The starting design was a 112-residue nanobody (VHH), modelled against a largely helical site on the bacterial alkyl hydroperoxide reductase AhpD.

Target sequence: MGNSPAALNAYLAMSGALAEGDLKPADREAVYLAVSVGNGCQYCVSAHTVIAKKAGLLEEETLAVRRFESPDAKRAALLEFVRKVIAAKGFVADAEIEAVRTAGYSSGQIAEAVGYIGLATFSNLFNHVNDTELDFPAAKELES

Starting nanobody: EVQLVESGGGLVQAGGSLRLSCVASGITSALLVAAWYRQPPGNERDWVATIANFGTIYADSVKGRFTVSRDNAKNTLYLQMNSLEPEDTATYYCWDFYLNIWGQGTLVTVSS

A model of the two together, with the target as the first chain:
């Protein structure tokens, strides 16, 4: 195993700090899952689909979240913001931040969502670099 | 129902070795980030080691003696324990970081 204690400690520290925040577990996993699809990490998509269901998402919602959508209007606004942040590399307009605030997320929760983009991307890219084999059944494929 | 089941514990003499296993069942993806903890008799649980695809970390007290590994195909976490000492006597638990679930534990007793 390629071994960097520093890399693992960094991931765990960031995950632990974000877990103390105000963003709810279902929103955290929705962001994580959506980002993992966007980064093409099938291993992460498979694992986080299971975790998202444990956090309360129905299977149908896990599929919608993979398209940055949700039947929950509040979460849909969060995922649209996350999609725009990823697409624009963070260069989003003030109106887009305000849309998420109007949907009911605090400024702190919005910052935490950006944190989860980073956390998911860290694990997504590292799994690609390590050429991690998919050991789990593939998550249901999205149709484009 | 997701379950973690530890095995491989037992009585061993000081200086000996044991290999513990933790098998996840009831789910197709577990132990992606996982840890071993131990609880000495009458004490709190102490962290032993954590493993993920990008690295492992160990408690200072076990570095060089214990090795954690994972077999993703078998959904199994391992702890190879060498050069065991009486102070390693404890119930050993595996823990799944993302699911926040624990196994029931396996007892290791190291006699002098």
């Amino acid at each position: 195993m390629g071994n960097s204690p520093a890399a693992l400690n960094a991931y765990l520290a960031m995950s632990g700090a974000l877990a103390e925040g105000d963003l709810k577990p279902a929103d955290r996993e929705a962001v994580y899952l959506a980002v993992s699809v966007g980064n093409g990490c099938q291993y992460c998509v498979s694992a986080h689909t299971v975790i998202a269901k444990k956090a309360g998402l129905l299977e149908e919602e896990t599929l919608a979240v993979r398209r940055f959508e949700s039947p929950d209007a509040k979460r849909a606004a969060l995922l649209e913001f996350v999609r725009k942040v990823i697409a624009a590399k963070g260069f989003v307009a003030d109106a887009e931040i305000e849309a998420v605030r109007t949907a009911g997320y605090s400024s702190g929760q919005i910052a935490e969502a950006v944190g989860y983009i980073g956390l998911a991307t860290f694990s997504n890219l590292f799994n690609h670099v390590n050429d991690t084999e998919l050991d789990f059944p593939a998550a249901k494929e999205l149709e484009s | 129902e997701v379950q973690l089941v530890e095995s491989g514990g037992g009585l061993v003499q000081a200086g000996g070795s044991l290999r513990l296993s933790c098998v996840a069942s009831g789910i197709t993806s577990a132990l992606l980030v996982a840890a071993w903890y131990r609880q000495p008799p009458g004490n709190e649980r102490d962290w032993v080691a954590t493993i993920a695809n990008f690295g492992t970390i160990y408690a200072d007290s076990v570095k060089g003696r214990f090795t954690v590994s994972r077999d993703n195909a078998k959904n199994t976490l391992y702890l190879q324990m060498n050069s065991l000492e009486p102070e390693d006597t404890a119930t050993y638990y595996c823990w799944d970081f993302y699911l926040n679930i624990w196994g029931q534990g396996t007892l290791v007793t190291v006699s002098s």

Residues are numbered sequentially along each chain, not by an antibody scheme. All structures and outcomes here were computed, and none was tested experimentally.

The nanobody used all three CDR loops. CDR1 lay along the target helix bearing Y43, A47 and V50. In CDR2, F54 sat among target L8, Y11, F122 and F126, while N53 hydrogen-bonded to target N127 and I57 covered target P5, L8 and N9. CDR3 placed F97 against target L12, Y98 among target Y11, H48 and I51, and L99 beside target K54.

Each variant was built from the best design so far, called the parent, and compared with it.

## Variant 1: positions 32 and 54

For L32→D with F54→G, the predicted verdict was a greatly impaired binder. The model could not place it reliably. In the parent, L32 rested on target Y43 and F54 filled the hydrophobic pocket around target L8, Y11 and F126. Glycine would leave that pocket empty, and aspartate would put a charge against an aromatic ring. Either could have been costly, and the starting design remained the parent.

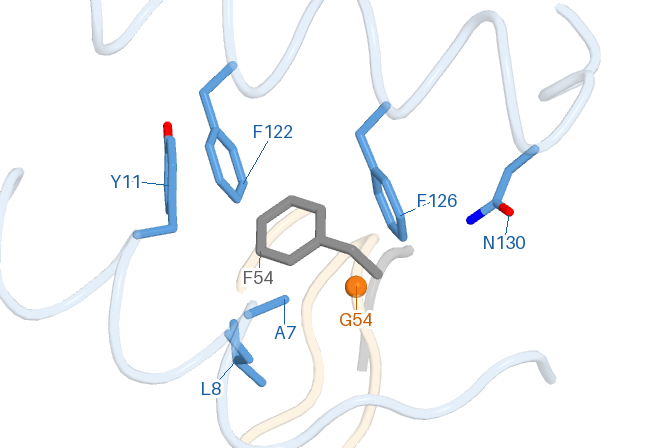
F54→G laid onto the parent's pose near target L8, Y11, F122 and F126, with the old side chain gray, the new one orange and target residues blue. These views use one predicted model apiece and draw its polar contacts as dashes; the description keeps to bonds found in a majority of the models.

## Variant 2: positions 29 and 57

Once S29→F and I57→L were introduced, the predicted interaction strengthened. In CDR1, serine had touched target A47 and F136, whereas phenylalanine lay against target S46 and A47, plausibly covering more of the helix. L57 kept the partners of isoleucine, target P5, L8 and N9. The gain came although binder Y98 lost its hydrogen bond to target Y32. Both mutations were carried forward.

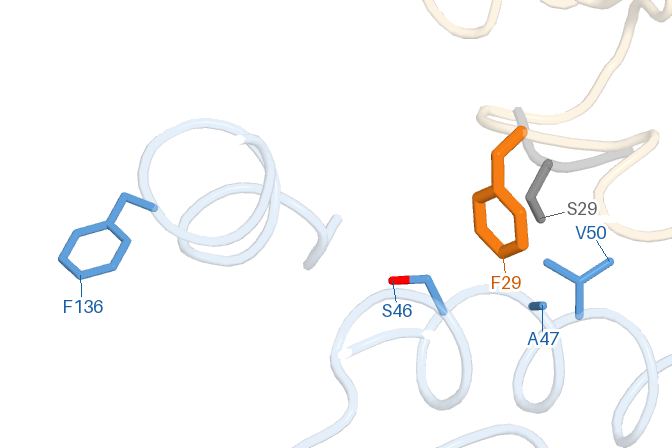
S29→F beside target S46, A47, V50 and F136.

## Variant 3: positions 28, 54 and 97

Set against the parent, the variant with T28→S, F54→M and F97→Y was predicted to bind better. Y97 kept the ring contacts with target L12 and S15, and its hydroxyl added a hydrogen bond to S15. M54 occupied the same pocket as phenylalanine and preserved the backbone hydrogen bond to target S4. S28 grazed target Y43, where threonine had made no lasting contact.

The added hydrogen bond is an appealing explanation, but flexible methionine may also have fitted the pocket better. This variant became the parent.

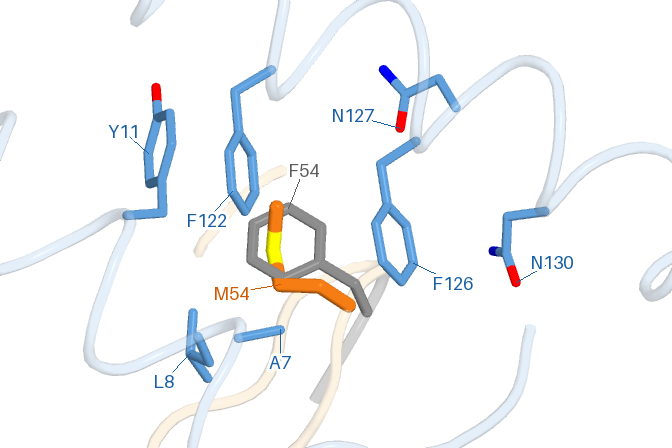
F54→M among target A7, L8, Y11, F122 and F126.

## Variant 4: positions 54 and 56

The modelled complex suggested that M54→W with T56→D loosened binding greatly. Yet W54 kept methionine's contacts and also reached target S123, while D56 hydrogen-bonded to target N3 as threonine had. Binder L99 gained contact with target K54, and binder A52 lost target L8.

These small shifts do not explain so large a drop. The bulky indole may have crowded the pocket, or the new charge may have been poorly accommodated. The parent was kept.

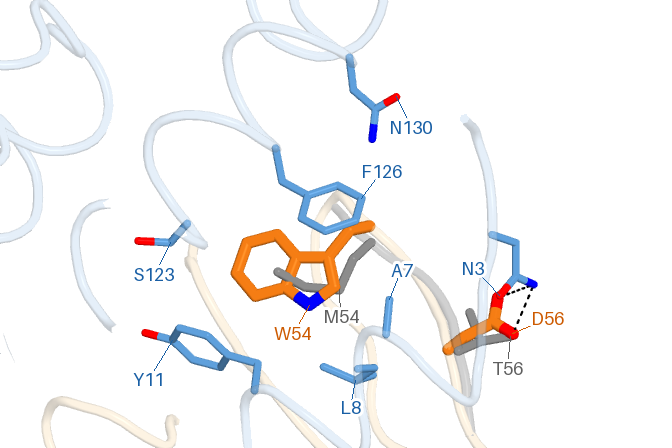
M54→W and T56→D near target N3, L8, Y11, S123 and F126.

## Variant 5: positions 29 and 54

Predicted affinity after F29→S and M54→F stood below the parent's. Both mutations restored starting residues. Serine still touched target S46 and A47 but missed Y43, which F29 reached in this parent. F54 made the same pocket contacts as methionine, plus target S123. The result supported keeping F29 and M54 as a pair, without showing which mattered more.

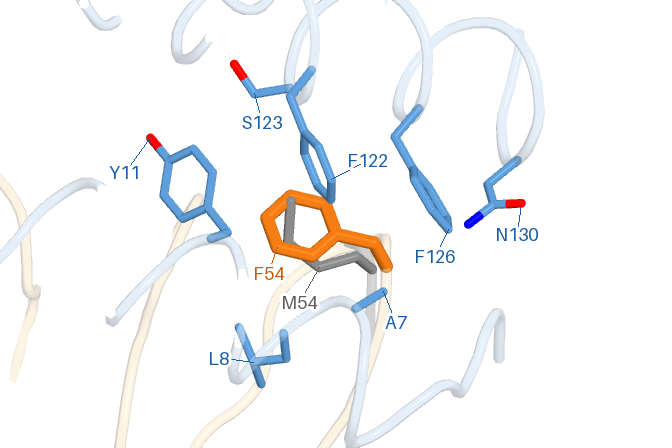
M54→F among target L8, Y11, F122, S123 and F126.

## Variant 6: positions 29, 54 and 55

Combining F29→Y, M54→F and G55→V gave a predicted verdict of much weaker binding. No dependable pose emerged. Phenylalanine at 54 had been accommodated before, which cast more suspicion on the other mutations. Tyrosine added a hydroxyl to the ring lying against target Y43, S46 and A47. G55 had skimmed target N3, S4 and L8, where branched valine might clash or distort the CDR2 turn. The variant was set aside.

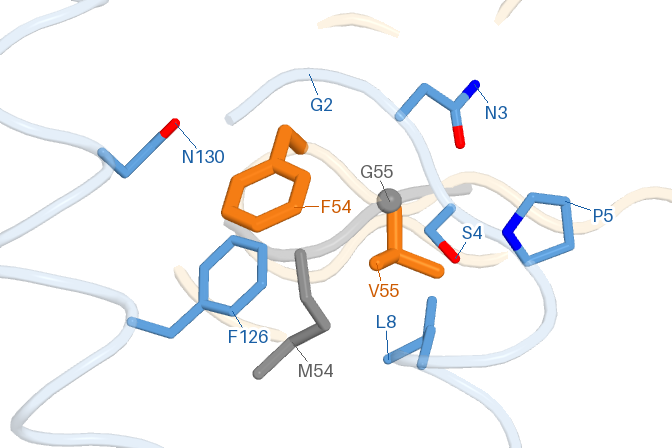
M54→F and G55→V laid onto the parent's pose near target N3, S4, L8 and F126.

## Variant 7: positions 29, 54 and 98

With F29→Y, M54→R and Y98→W in place, the predicted interaction weakened sharply. The binding mode was too uncertain to interpret. Arginine would bring a charge into the hydrophobic pocket that held M54. Tryptophan would remove the hydroxyl that bonded to target Y11 and need more room beside target H48 and I51. Tyrosine at 29 was again present, so the cause could not be singled out. The parent stayed.

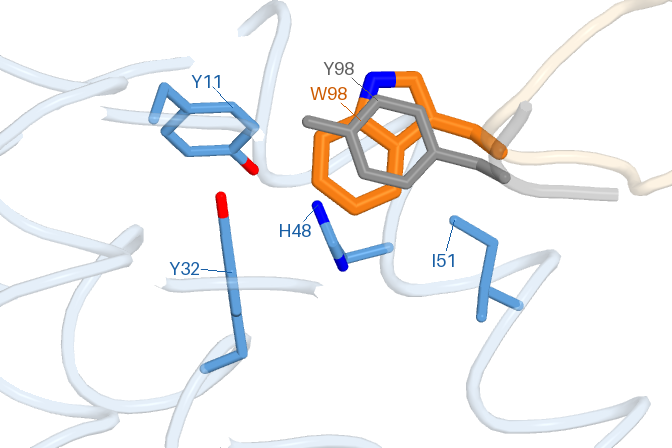
Y98→W laid onto the parent's pose near target Y11, Y32, H48 and I51.

## Variant 8: positions 32, 97 and 101

The variant carrying L32→V, Y97→W and I101→K was compared with the parent, and its predicted binding was far inferior. V32 still met target Y43. W97 stayed against target L12 and S15 but lost the hydrogen bond to S15. I101 had brushed target K54, whereas lysine made no persistent contact. The missing bond and repulsion between the lysines may both have contributed. None of these mutations was kept.

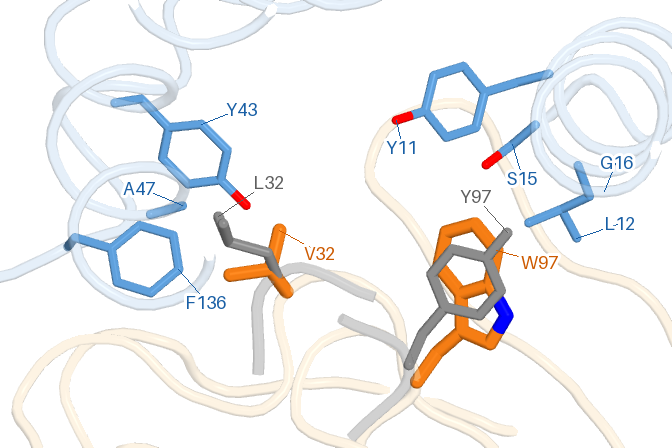
Y97→W and L32→V near target L12, S15, Y43 and A47.

## Variant 9: positions 99 and 101

Modelling indicated that L99→S with I101→L made binding much looser. L99 had covered target V50 and I51, and its backbone had hydrogen-bonded to target K54. Serine retained only a glancing contact with K54, and L101 lost isoleucine's faint touch on that same residue. Uncovering the hydrophobic patch seemed the likelier cause, since position 101 had offered little contact. The parent was unchanged.

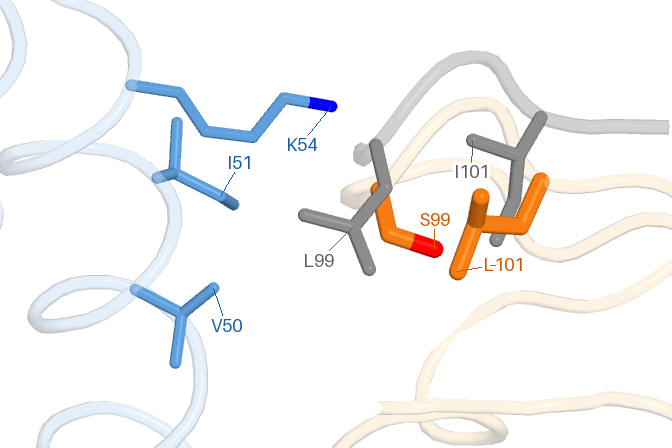
L99→S and I101→L beside target V50, I51 and K54.

## Variant 10: positions 30 and 32

After A30→L and L32→P, predicted affinity rose above the parent's. A30 had made no consistent contact, but L30 formed a backbone hydrogen bond to target Y43. Proline kept leucine's contact with Y43 and added target A47, while binder L99 came to lie against target K54.

Because the new bond involved the backbone, the benefit may have come from the shape of CDR1, which proline could stiffen, more than from the added leucine side chain. Both mutations passed into the new parent.

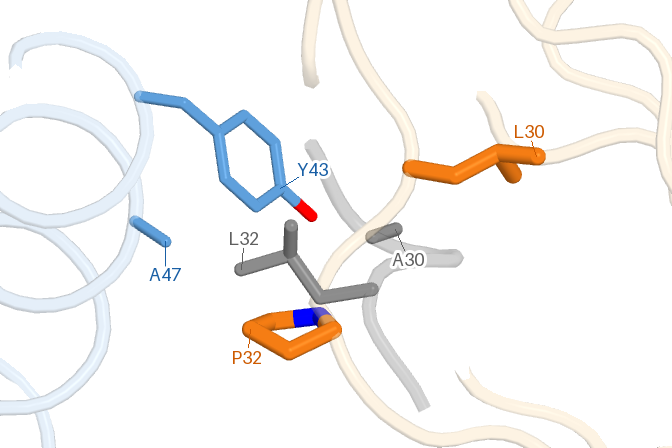
L32→P and A30→L beside target Y43 and A47.

## Variant 11: positions 98 and 99

The verdict computed for Y98→F with L99→F was an impaired binder. F98 stayed against target H48 and I51 but, lacking a hydroxyl, could not bond to target Y11. F99 kept contact with target I51 and K54 and reached V50, yet lost the backbone hydrogen bond to K54. Binder L31 also slipped off target A47. Extra nonpolar surface apparently did not repay these losses, and the parent was retained.

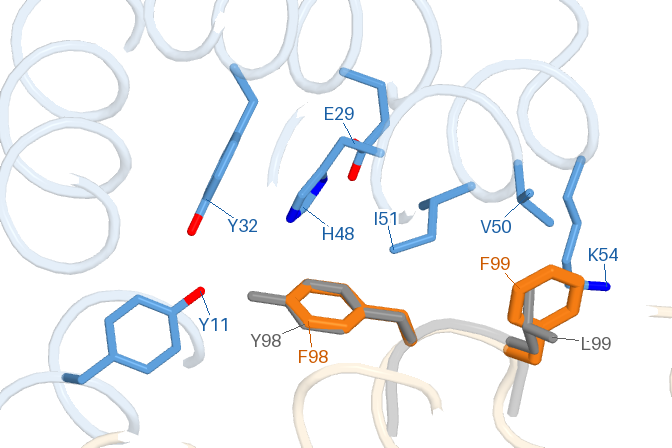
Y98→F and L99→F near target Y11, H48, V50, I51 and K54.

## Variant 12: positions 32, 53 and 54

Introducing P32→V, N53→L and M54→N weakened the predicted interaction severely. The model found no convincing placement. Valine would relax the constraint of proline, leucine could not reproduce the side-chain hydrogen bond to target N127, and asparagine would put a short polar group in methionine's hydrophobic pocket. The variant was dropped.

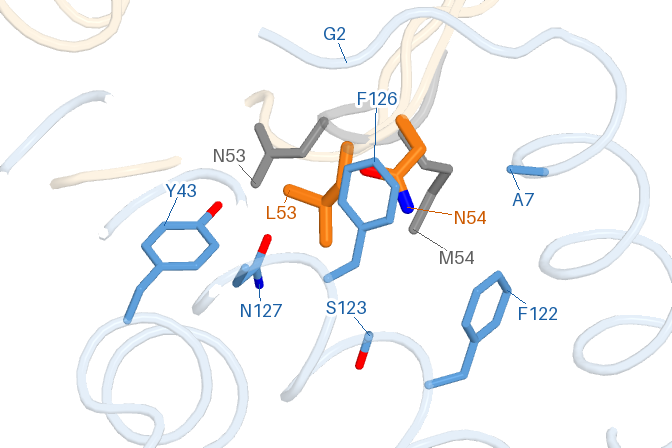
M54→N and N53→L laid onto the parent's pose near target A7, F122, F126 and N127.

## Variant 13: positions 30, 53 and 101

Measured against the parent in the model, L30→T with N53→L and I101→V gave inferior predicted binding. T30 kept the backbone bond to target Y43, and V101 touched target K54 as lightly as isoleucine had. L53 traded the hydrogen bond to target N127 for nonpolar contact with N127 and F126, and binder L31 lost target A47.

The parent stayed. Still, N53→L was compatible with a defined pose here, suggesting that the changes at 32 or 54 had contributed to the larger loss in variant 12.

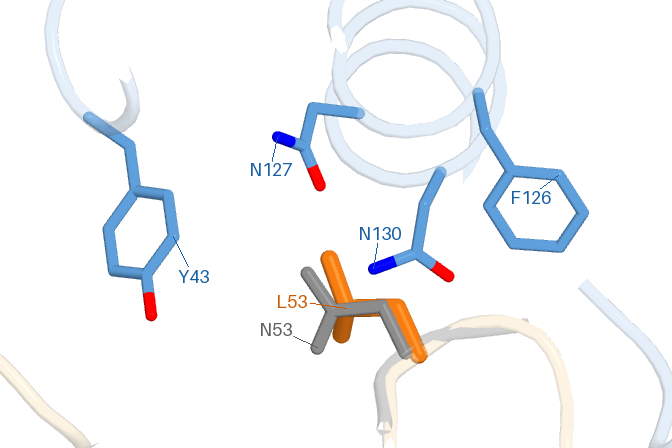
N53→L beside target F126, N127 and N130.

## Variant 14: positions 55 and 101

The model suggested that G55→Y with I101→D greatly loosened binding. It yielded no trustworthy pose. G55 had lain close to target G2, N3, S4 and L8, probably leaving little room for a ring. Aspartate might have paired with target K54 near position 101, but no benefit was evident. Neither mutation was retained.

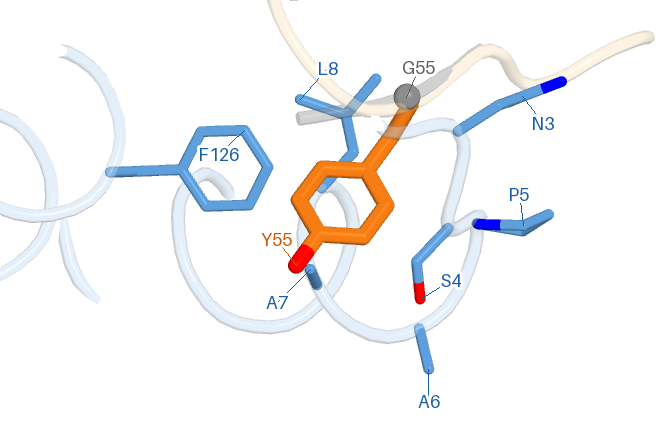
G55→Y laid onto the parent's pose near target N3, S4, P5 and L8.

## Variant 15: positions 55 and 98

With G55→S and Y98→D, predicted affinity fell far below the parent's. Again the pose was unresolved. Aspartate removed the ring that met target H48 and I51, along with the hydroxyl that reached target Y11. That alone might have sufficed, so it remained unclear whether even a small serine could replace G55. The parent was kept.

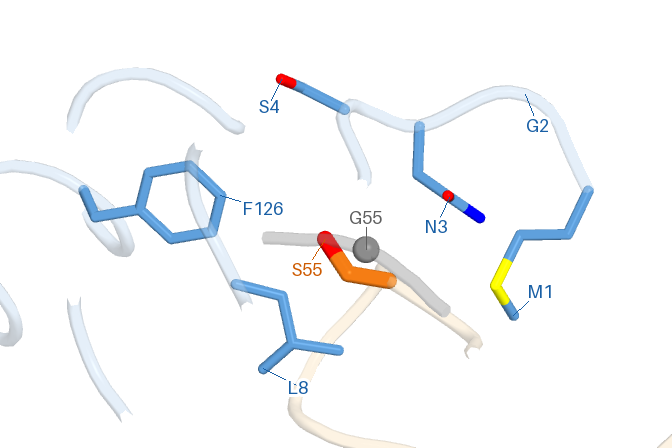
G55→S near target G2, N3, S4 and L8.

## The resulting design

Variant 10 was the best overall, carrying T28→S, S29→F, A30→L, L32→P, F54→M, I57→L and F97→Y. It was predicted to bind far better than the starting design, with moderate confidence in the interface.

Final nanobody: EVQLVESGGGLVQAGGSLRLSCVASGISFLLPVAAWYRQPPGNERDWVATIANMGTLYADSVKGRFTVSRDNAKNTLYLQMNSLEPEDTATYYCWDYYLNIWGQGTLVTVSS

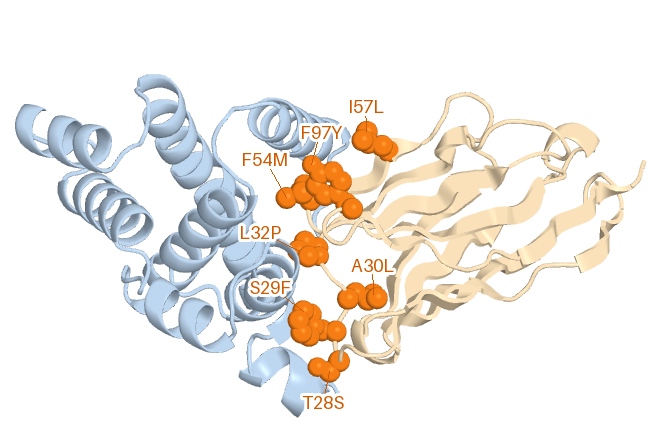
The final complex, with the target pale blue, the binder pale orange and side chains differing from the start shown as orange spheres.

## What the predictions favored

Because mutations always came in groups, these preferences are inferences. In CDR1, the predictions favored phenylalanine at 29 and proline at 32 against target Y43 and A47, with the backbone at 30 placed to bond to Y43.

In CDR2, they favored a medium-sized hydrophobic residue at 54, particularly methionine, in the pocket of target L8, Y11 and F126. Around it, they favored asparagine at 53 for target N127, glycine at 55, threonine at 56 for target N3, and an aliphatic side chain at 57.

In CDR3, they favored tyrosines at 97 and 98, whose rings provided packing while their hydroxyls reached target S15 and Y11, and leucine at 99 against target I51 and K54.

The changes to avoid, going by the predictions, were emptying the pocket at 54, filling it with a polar, charged or oversized residue, adding a side chain at 55, shrinking 99, and giving up hydrogen bonds for more nonpolar surface.